Scientist: The target is the flagellar secretion chaperone FliS from Eubacteriales: MTMYATANLQDRYKQDYVSTASPIDLVIMLYDGCVKQMKLAKIHLEDGNKSNYLESMEKAEDIILELIRSLNLKIEMSNDLLDLYQFMVNELVSITFSEEIERIDPIIKMMSELRESWVAAKASLGSAYHTEDG

The starting minibinder is: VNPTEAELEEFARVLVAMQTDEPPPPNVRRPTPESERETAEYAEEYRAGGITAAELLFLYGRAYLR

Co-folded model of the target and the binder:
């Protein structure tokens, strides 16, 4: 919600923000990167750029594999998040070989909506983080 | 259904714990046949377009954190 002032924040907070980037910010950056690569893959395939298409799909898949690798599976709910990630990567692999690129739109939507969970978590914990200890 | 601010904070801490090295605030409940059926029903509702993926993930958290 407060991301709209990013340019002004960069002038004031870049030295503080860079040194104190939250783990949630890093997760959001991975989600944003994955969505960007999926959108690029659509463009590349439509343009007939098969090499760039394959590269973008691979990068998107690698990002989801990184999210899977970093999951803490000692937490039971992580198994449900793992299922979501595994579905997305399996679907991307299938799309890569079939070139049925319209199937990527639900994956972009799913990833973008999951990103909203992290943004909301950041807002919720940012309030608690800002007022920790009172 | 109106999640309380405390529920949202607990959910947020679980999300962070799942994806980072931060410790979770509570023990996550053990899955039961009922919680697994609930999460499967939520997944079906998502596929039908009735909820967003963000709502799906929150409902998963509620099923395990109650």
């Amino acid at each position: 919600m407060t991301m709209y002032a990013t340019a002004n924040l960069q002038d004031r907070y870049k030295q503080d923000y860079v040194s104190t980037a939250s783990p949630i910010d890093l997760v959001i950056m991975l989600y944003d990167g994955c969505v960007k690569q999926m959108k690029l893959a659509k463009i590349h395939l439509e343009d007939g750029n098969k090499s760039n298409y394959l590269e973008s799909m691979e990068k998107a898949e690698d990002i989801i594999l990184e999210l899977i690798r970093s999951l803490n599976l000692k937490i039971e709910m992580s198994n449900d998040l793992l299922d979501l990630y595994q579905f997305m990567v399996n679907e991307l692999v299938s799309i890569t070989f079939s070139e049925e690129i319209e199937r990527i739109d639900p994956i972009i939507k799913m990833m973008s909506e999951l990103r909203e969970s992290w943004v909301a978590a950041k807002a919720s914990l940012g309030s608690a983080y800002h007022t920790e200890d009172g | 259904v109106n999640p309380t601010e405390a529920e949202l904070e607990e959910f947020a801490r679980v999300l962070v714990a799942m994806q980072t090295d931060e410790p979770p605030p509570p023990n996550v409940r053990r899955p039961t046949p009922e919680s697994e059926r609930e999460t499967a029903e939520y997944a079906e509702e998502y596929r039908a377009g009735g909820i967003t993926a963000a709502e799906l993930l929150f409902l998963y958290g509620r099923a395990y954190l109650r």

Colleague: All structures and effects here come from comparing computed models, not from measurements.

Scientist: The first design changes L to Y at position 15, in the binder's first helix, where leucine rests against the target's S117 and W118. What happens?

Colleague: It is expected to reduce affinity sharply, so the start remains the baseline. No reliable binding arrangement emerges, but the aromatic ring may be too bulky for the space leucine fills.

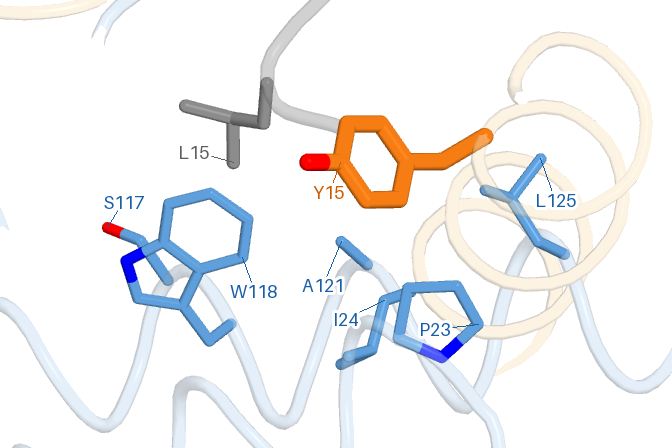
L to Y at position 15, with the old side chain gray, the new one orange, and target residues including S117 and W118 blue. These views use one predicted model apiece and draw its polar contacts as dashes; some don't hold up in repeat predictions, and the text doesn't count them.

Scientist: What about L to D at position 15 with Y to N at position 60? That tyrosine, in the third helix, touches the target's M77 and D80.

Colleague: Predicted affinity falls steeply, and the binder's placement becomes uncertain. Both mutations replace sizeable packing groups with small polar ones, which probably weakens the interface, though their effects cannot be separated.

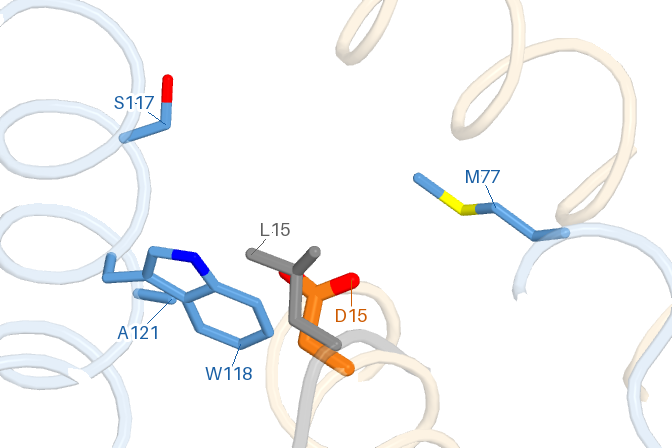
L to D at position 15, with the target's M77, S117, W118 and A121.

Scientist: Next come V to S at position 28, in a loop, and A to T at position 54, in the third helix. The valine grazes the target's I75, and the alanine its E113, L114, E116 and S117.

Colleague: The pair is expected to reduce affinity greatly. Such light contacts do not explain the loss, and there is no dependable model of the new ones.

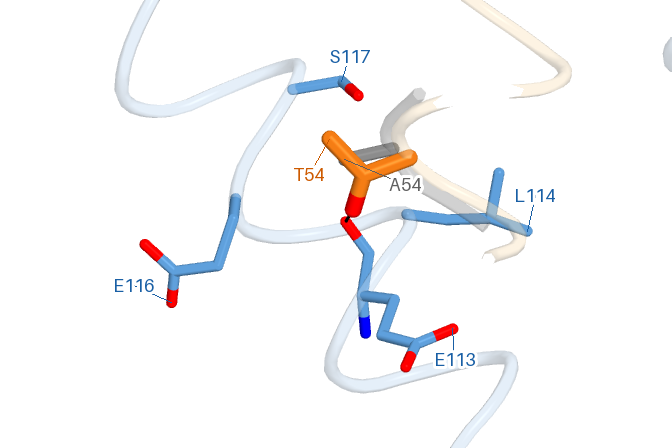
A to T at position 54, with the target's E113, L114, E116 and S117.

Scientist: And P to S at position 31? This loop proline lies against the target's E76.

Colleague: That is expected to enhance affinity, and it becomes the baseline. Serine hydrogen-bonds to E76 through both backbone and side chain, while the binder's R30 gains packing and a salt bridge with the same glutamate. Unlike proline, serine has a backbone NH and a hydroxyl to donate, which likely suits an acidic partner.

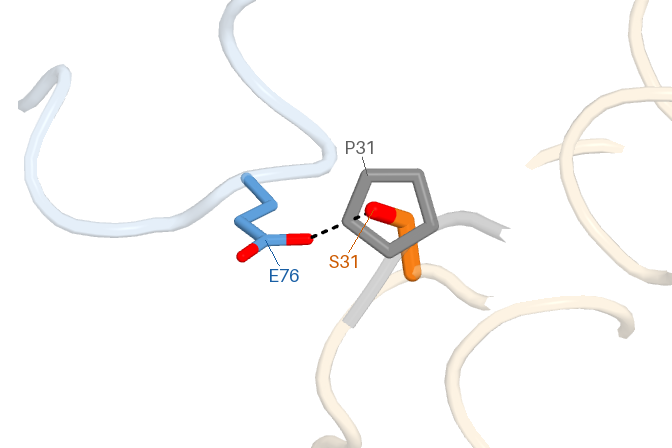
P to S at position 31, with the target's E76.

Scientist: Suppose we add V to A at position 16 and A to K at position 53. The first-helix valine meets the target's I24. The third-helix alanine sits on the target's M110 and L114, its backbone hydrogen-bonded to E113.

Colleague: A large reduction in affinity is expected, with no trustworthy bound structure. Shrinking the valine may cost packing, and lysine may be too long and charged for the nonpolar patch. Either could be responsible.

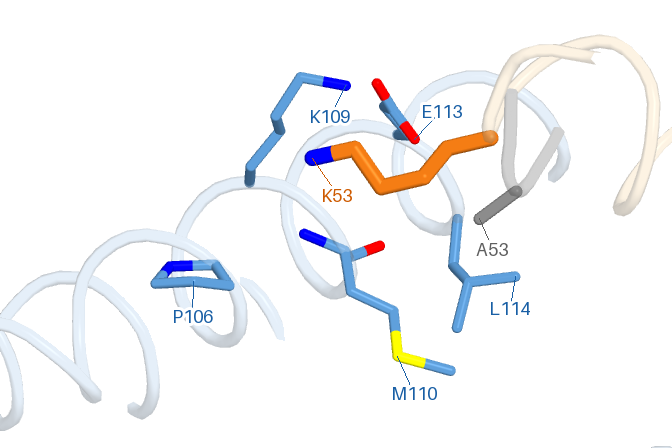
A to K at position 53, with target residues including M110, E113 and L114.

Scientist: How about M to L at position 18 with E to L at position 22? The first-helix methionine contacts the target's I75, M77 and S78 and shares a backbone hydrogen bond with N72. The loop glutamate only brushes the target's P23 and Y129.

Colleague: Together they are expected to enhance affinity, and both join the baseline. The binder's L18 keeps methionine's contacts and adds the target's L81. Its L22 settles against the target's P23, and its Q19 picks up the target's L71. Better nonpolar packing is a plausible reason, but neither mutation can take the credit alone.

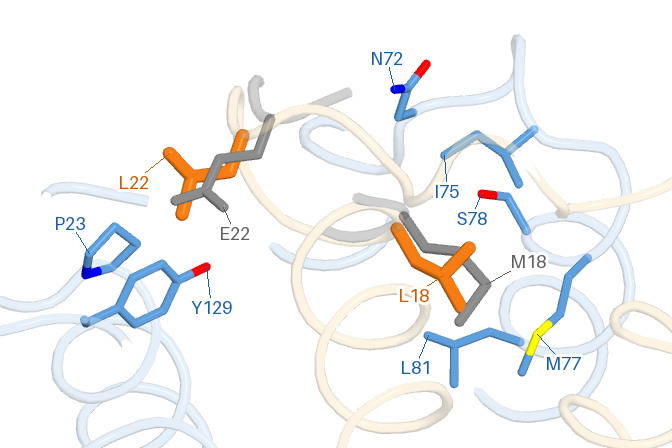
M to L at position 18 and E to L at position 22, with target residues including P23, M77 and L81.

Scientist: In the third helix, take Y to L at position 60 and Y to M at position 64. The former leans on the target's D80, while the latter hydrogen-bonds to it and touches E76 and M77.

Colleague: This design is expected to reduce affinity substantially, and it cannot be placed with confidence. Losing both rings and the hydroxyl at position 64 may matter, since purely nonpolar replacements offer little to these acidic residues.

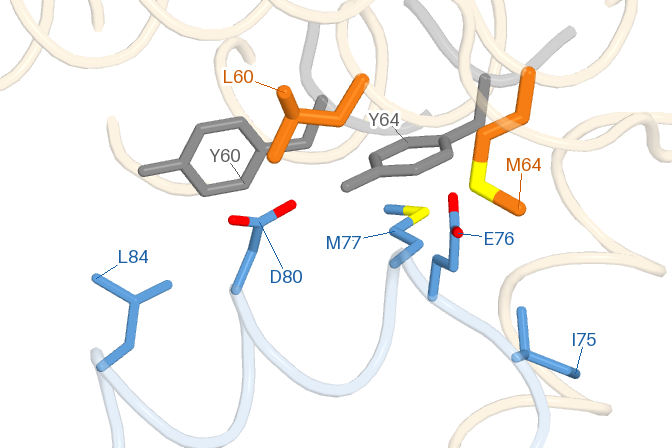
Y to L at position 60 and Y to M at position 64, with target residues including E76, M77 and D80.

Scientist: What does L to K at position 18 do? That leucine now nestles among the target's I75, M77, S78 and L81.

Colleague: Expected affinity drops far below the baseline, leaving the new contacts unresolved. Methionine and leucine both fit here, so the likely problem is burying a charge among mostly nonpolar neighbors.

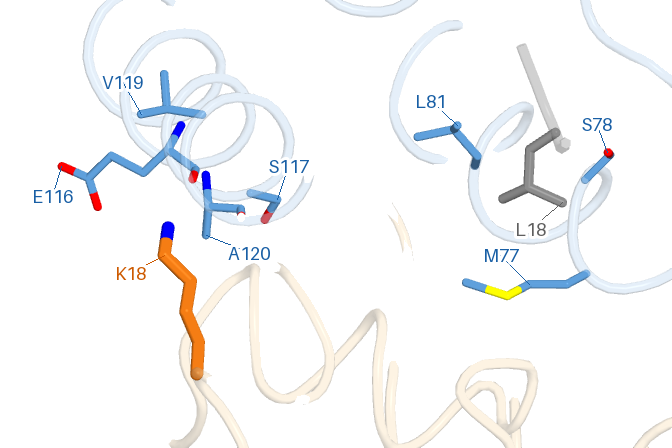
L to K at position 18, with target residues including M77, S78 and L81.

Scientist: And L to K at position 15 with L to Y at position 18, changing the leucines on the target's W118 and M77 patches respectively?

Colleague: That is expected to reduce affinity heavily. No convincing complex forms in the prediction. Charge at one site, bulk at the other, or both could spoil the first helix's fit.

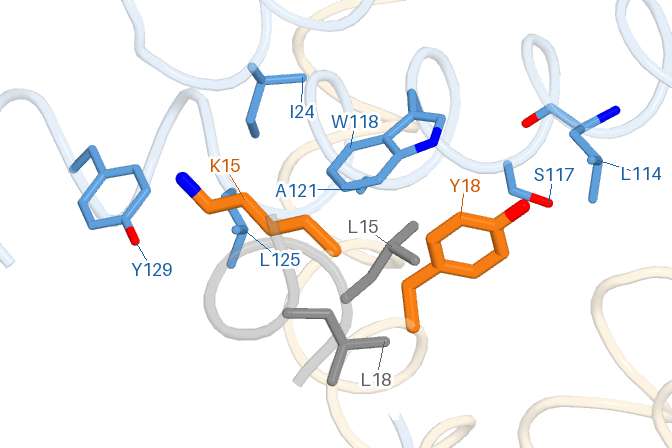
L to K at position 15 and L to Y at position 18, with target residues including S117 and W118.

Scientist: In the second helix, what about T to R at position 39? Threonine hardly reaches the target's D80.

Colleague: Here an enhancement in affinity is expected, so arginine enters the baseline. It lies against D80 and forms a salt bridge, probably because its length brings a positive charge within range. The gain comes even though the binder's S31 loses its side-chain hydrogen bond to the target's E76, and the binder's L56 its packing on the target's L84.

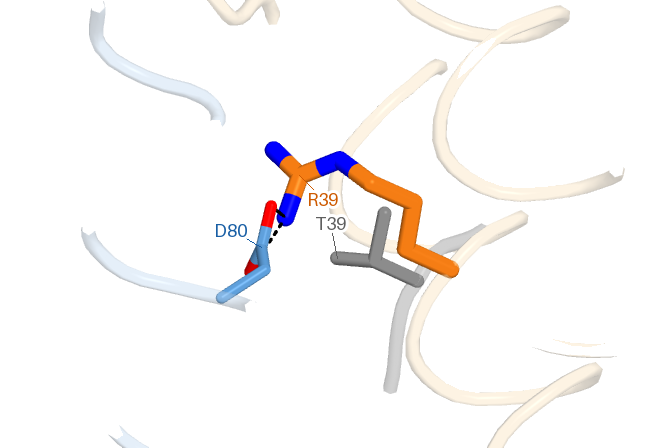
T to R at position 39, with the target's D80.

Scientist: Now consider L to Y at position 8 and A to I at position 54. The first-helix leucine skims the target's S124, and the alanine its E113, E116 and S117.

Colleague: Affinity is predicted to be much lower, with no clear docking position. The old contacts offer little explanation. Both designs that enlarge position 54 fare poorly, hinting at limited room, but each carries another mutation.

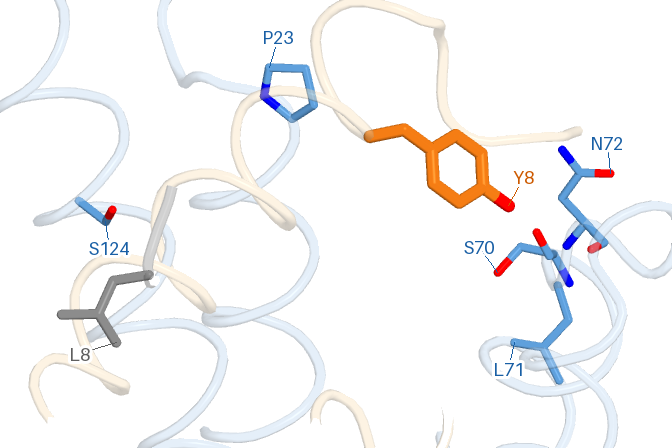
L to Y at position 8, with target residues including S124.

Scientist: How does L to Y at position 15 fare on the present baseline, where leucine still contacts the target's S117 and W118?

Colleague: Again it is expected to reduce affinity sharply, without a credible bound arrangement. The mutations adopted elsewhere apparently do nothing to accommodate the ring.

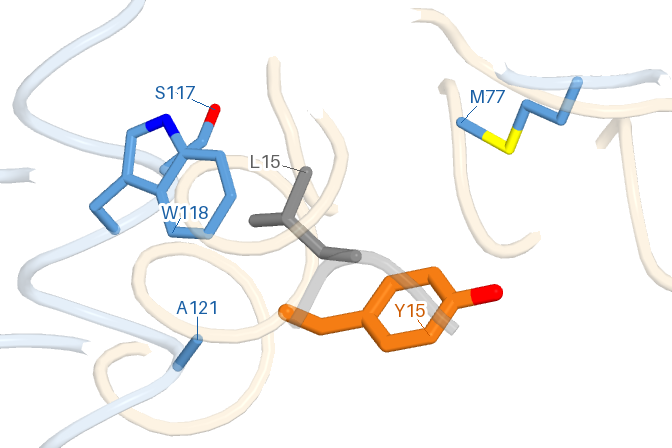
L to Y at position 15, with the target's M77, S117, W118 and A121.

Scientist: And Y to A at position 46? This second-helix tyrosine rests on the target's M110.

Colleague: The predicted loss of affinity is large, and the binding geometry is uncertain. Alanine probably cannot reach M110, and the missing ring might also have supported the binder's own fold.

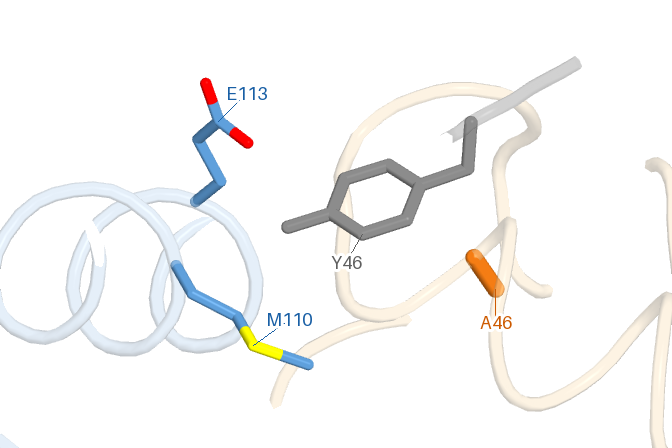
Y to A at position 46, with the target's M110 and E113.

Scientist: What about V to L at position 14, in the first helix? Valine makes only glancing contact with the target's M77.

Colleague: This mutation is expected to enhance affinity and is carried forward. Leucine presses against M77, its extra length likely closing a nonpolar gap. That seems to outweigh the binder's E9 losing contact with the target's A128, and its R30 losing the salt bridge to the target's E76.

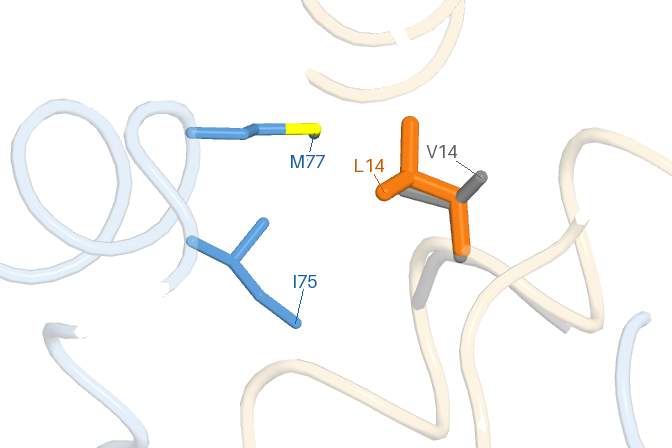
V to L at position 14, with the target's I75 and M77.

Scientist: Take R to Y at position 13 with L to D at position 15. In that same helix, arginine touches the target's L125, and leucine its S117 and W118.

Colleague: A severe reduction in affinity is expected, and the new contacts cannot be trusted. Aspartate is plausibly a poor partner for the tryptophan, although it never appears alone and the tyrosine may contribute.

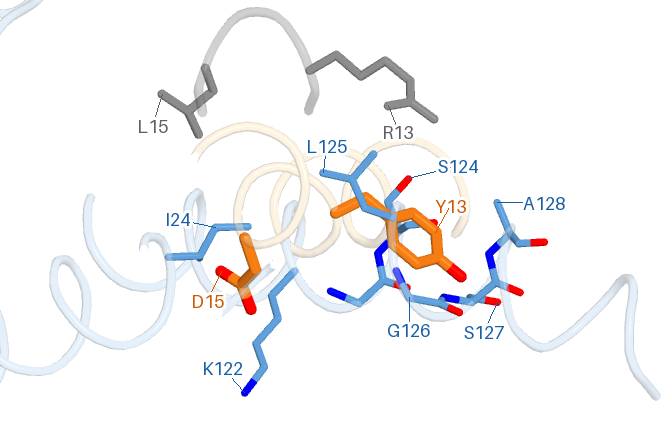
R to Y at position 13 and L to D at position 15, with target residues including I24 and L125.

Scientist: What happens with Q to E at position 19? This first-helix glutamine sits among the target's V27, L71, Y85 and W118, hydrogen-bonding to S70, Y85 and the backbone of L67.

Colleague: It is expected to reduce affinity greatly, and no well-defined complex results. Glutamate has nearly the same shape, but it lacks the amide NH2 that can donate to a backbone carbonyl, and it would probably bury a charge.

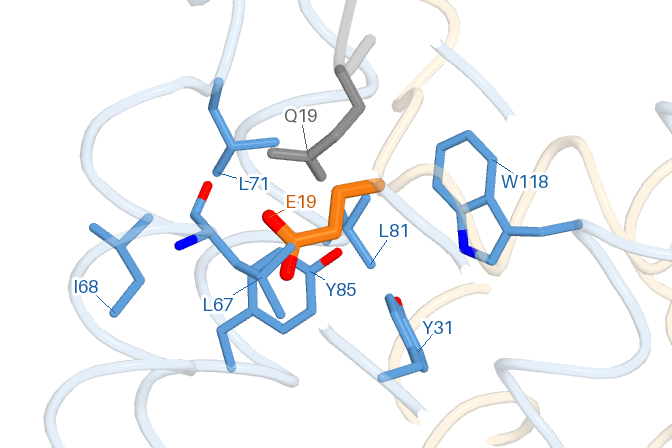
Q to E at position 19, with target residues including L67, L71, Y85 and W118.

Scientist: Which design comes out best overall?

Colleague: The one carrying L14, L18, L22, S31 and R39, with predicted affinity far above the start: VNPTEAELEEFARLLVALQTDLPPPPNVRRSTPESERERAEYAEEYRAGGITAAELLFLYGRAYLR

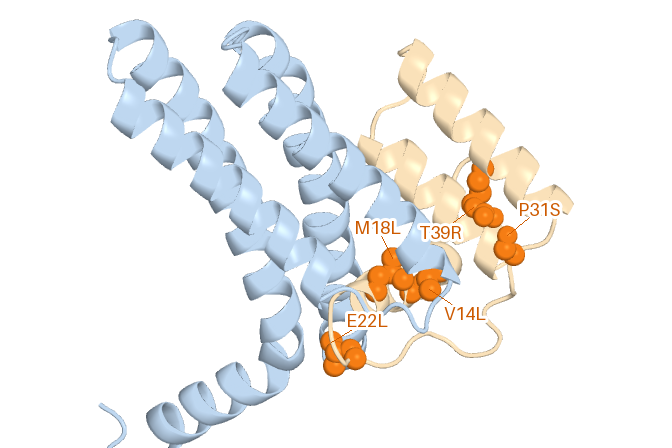
The final complex, with the target pale blue, the binder pale orange, and side chains that differ from the start as orange spheres.

Scientist: So what does this target want from a binder?

Colleague: The predictions favor an aliphatic face on the first helix: leucines at positions 14 and 18 for the target's M77 patch, and at 15 for its S117 and W118. Beside them, position 19 suits a neutral, hydrogen-bonding glutamine. The target's acidic residues favor polar partners, with serine at binder position 31 for E76 and arginine at 39 for D80.

They also favor keeping the binder's Y46 and, less certainly because the evidence comes from paired mutations, its V16, Y60, Y64 and small A53 and A54. What they disfavor most clearly is an aromatic tyrosine at position 15, a positive charge at 18 and a negative charge at 19.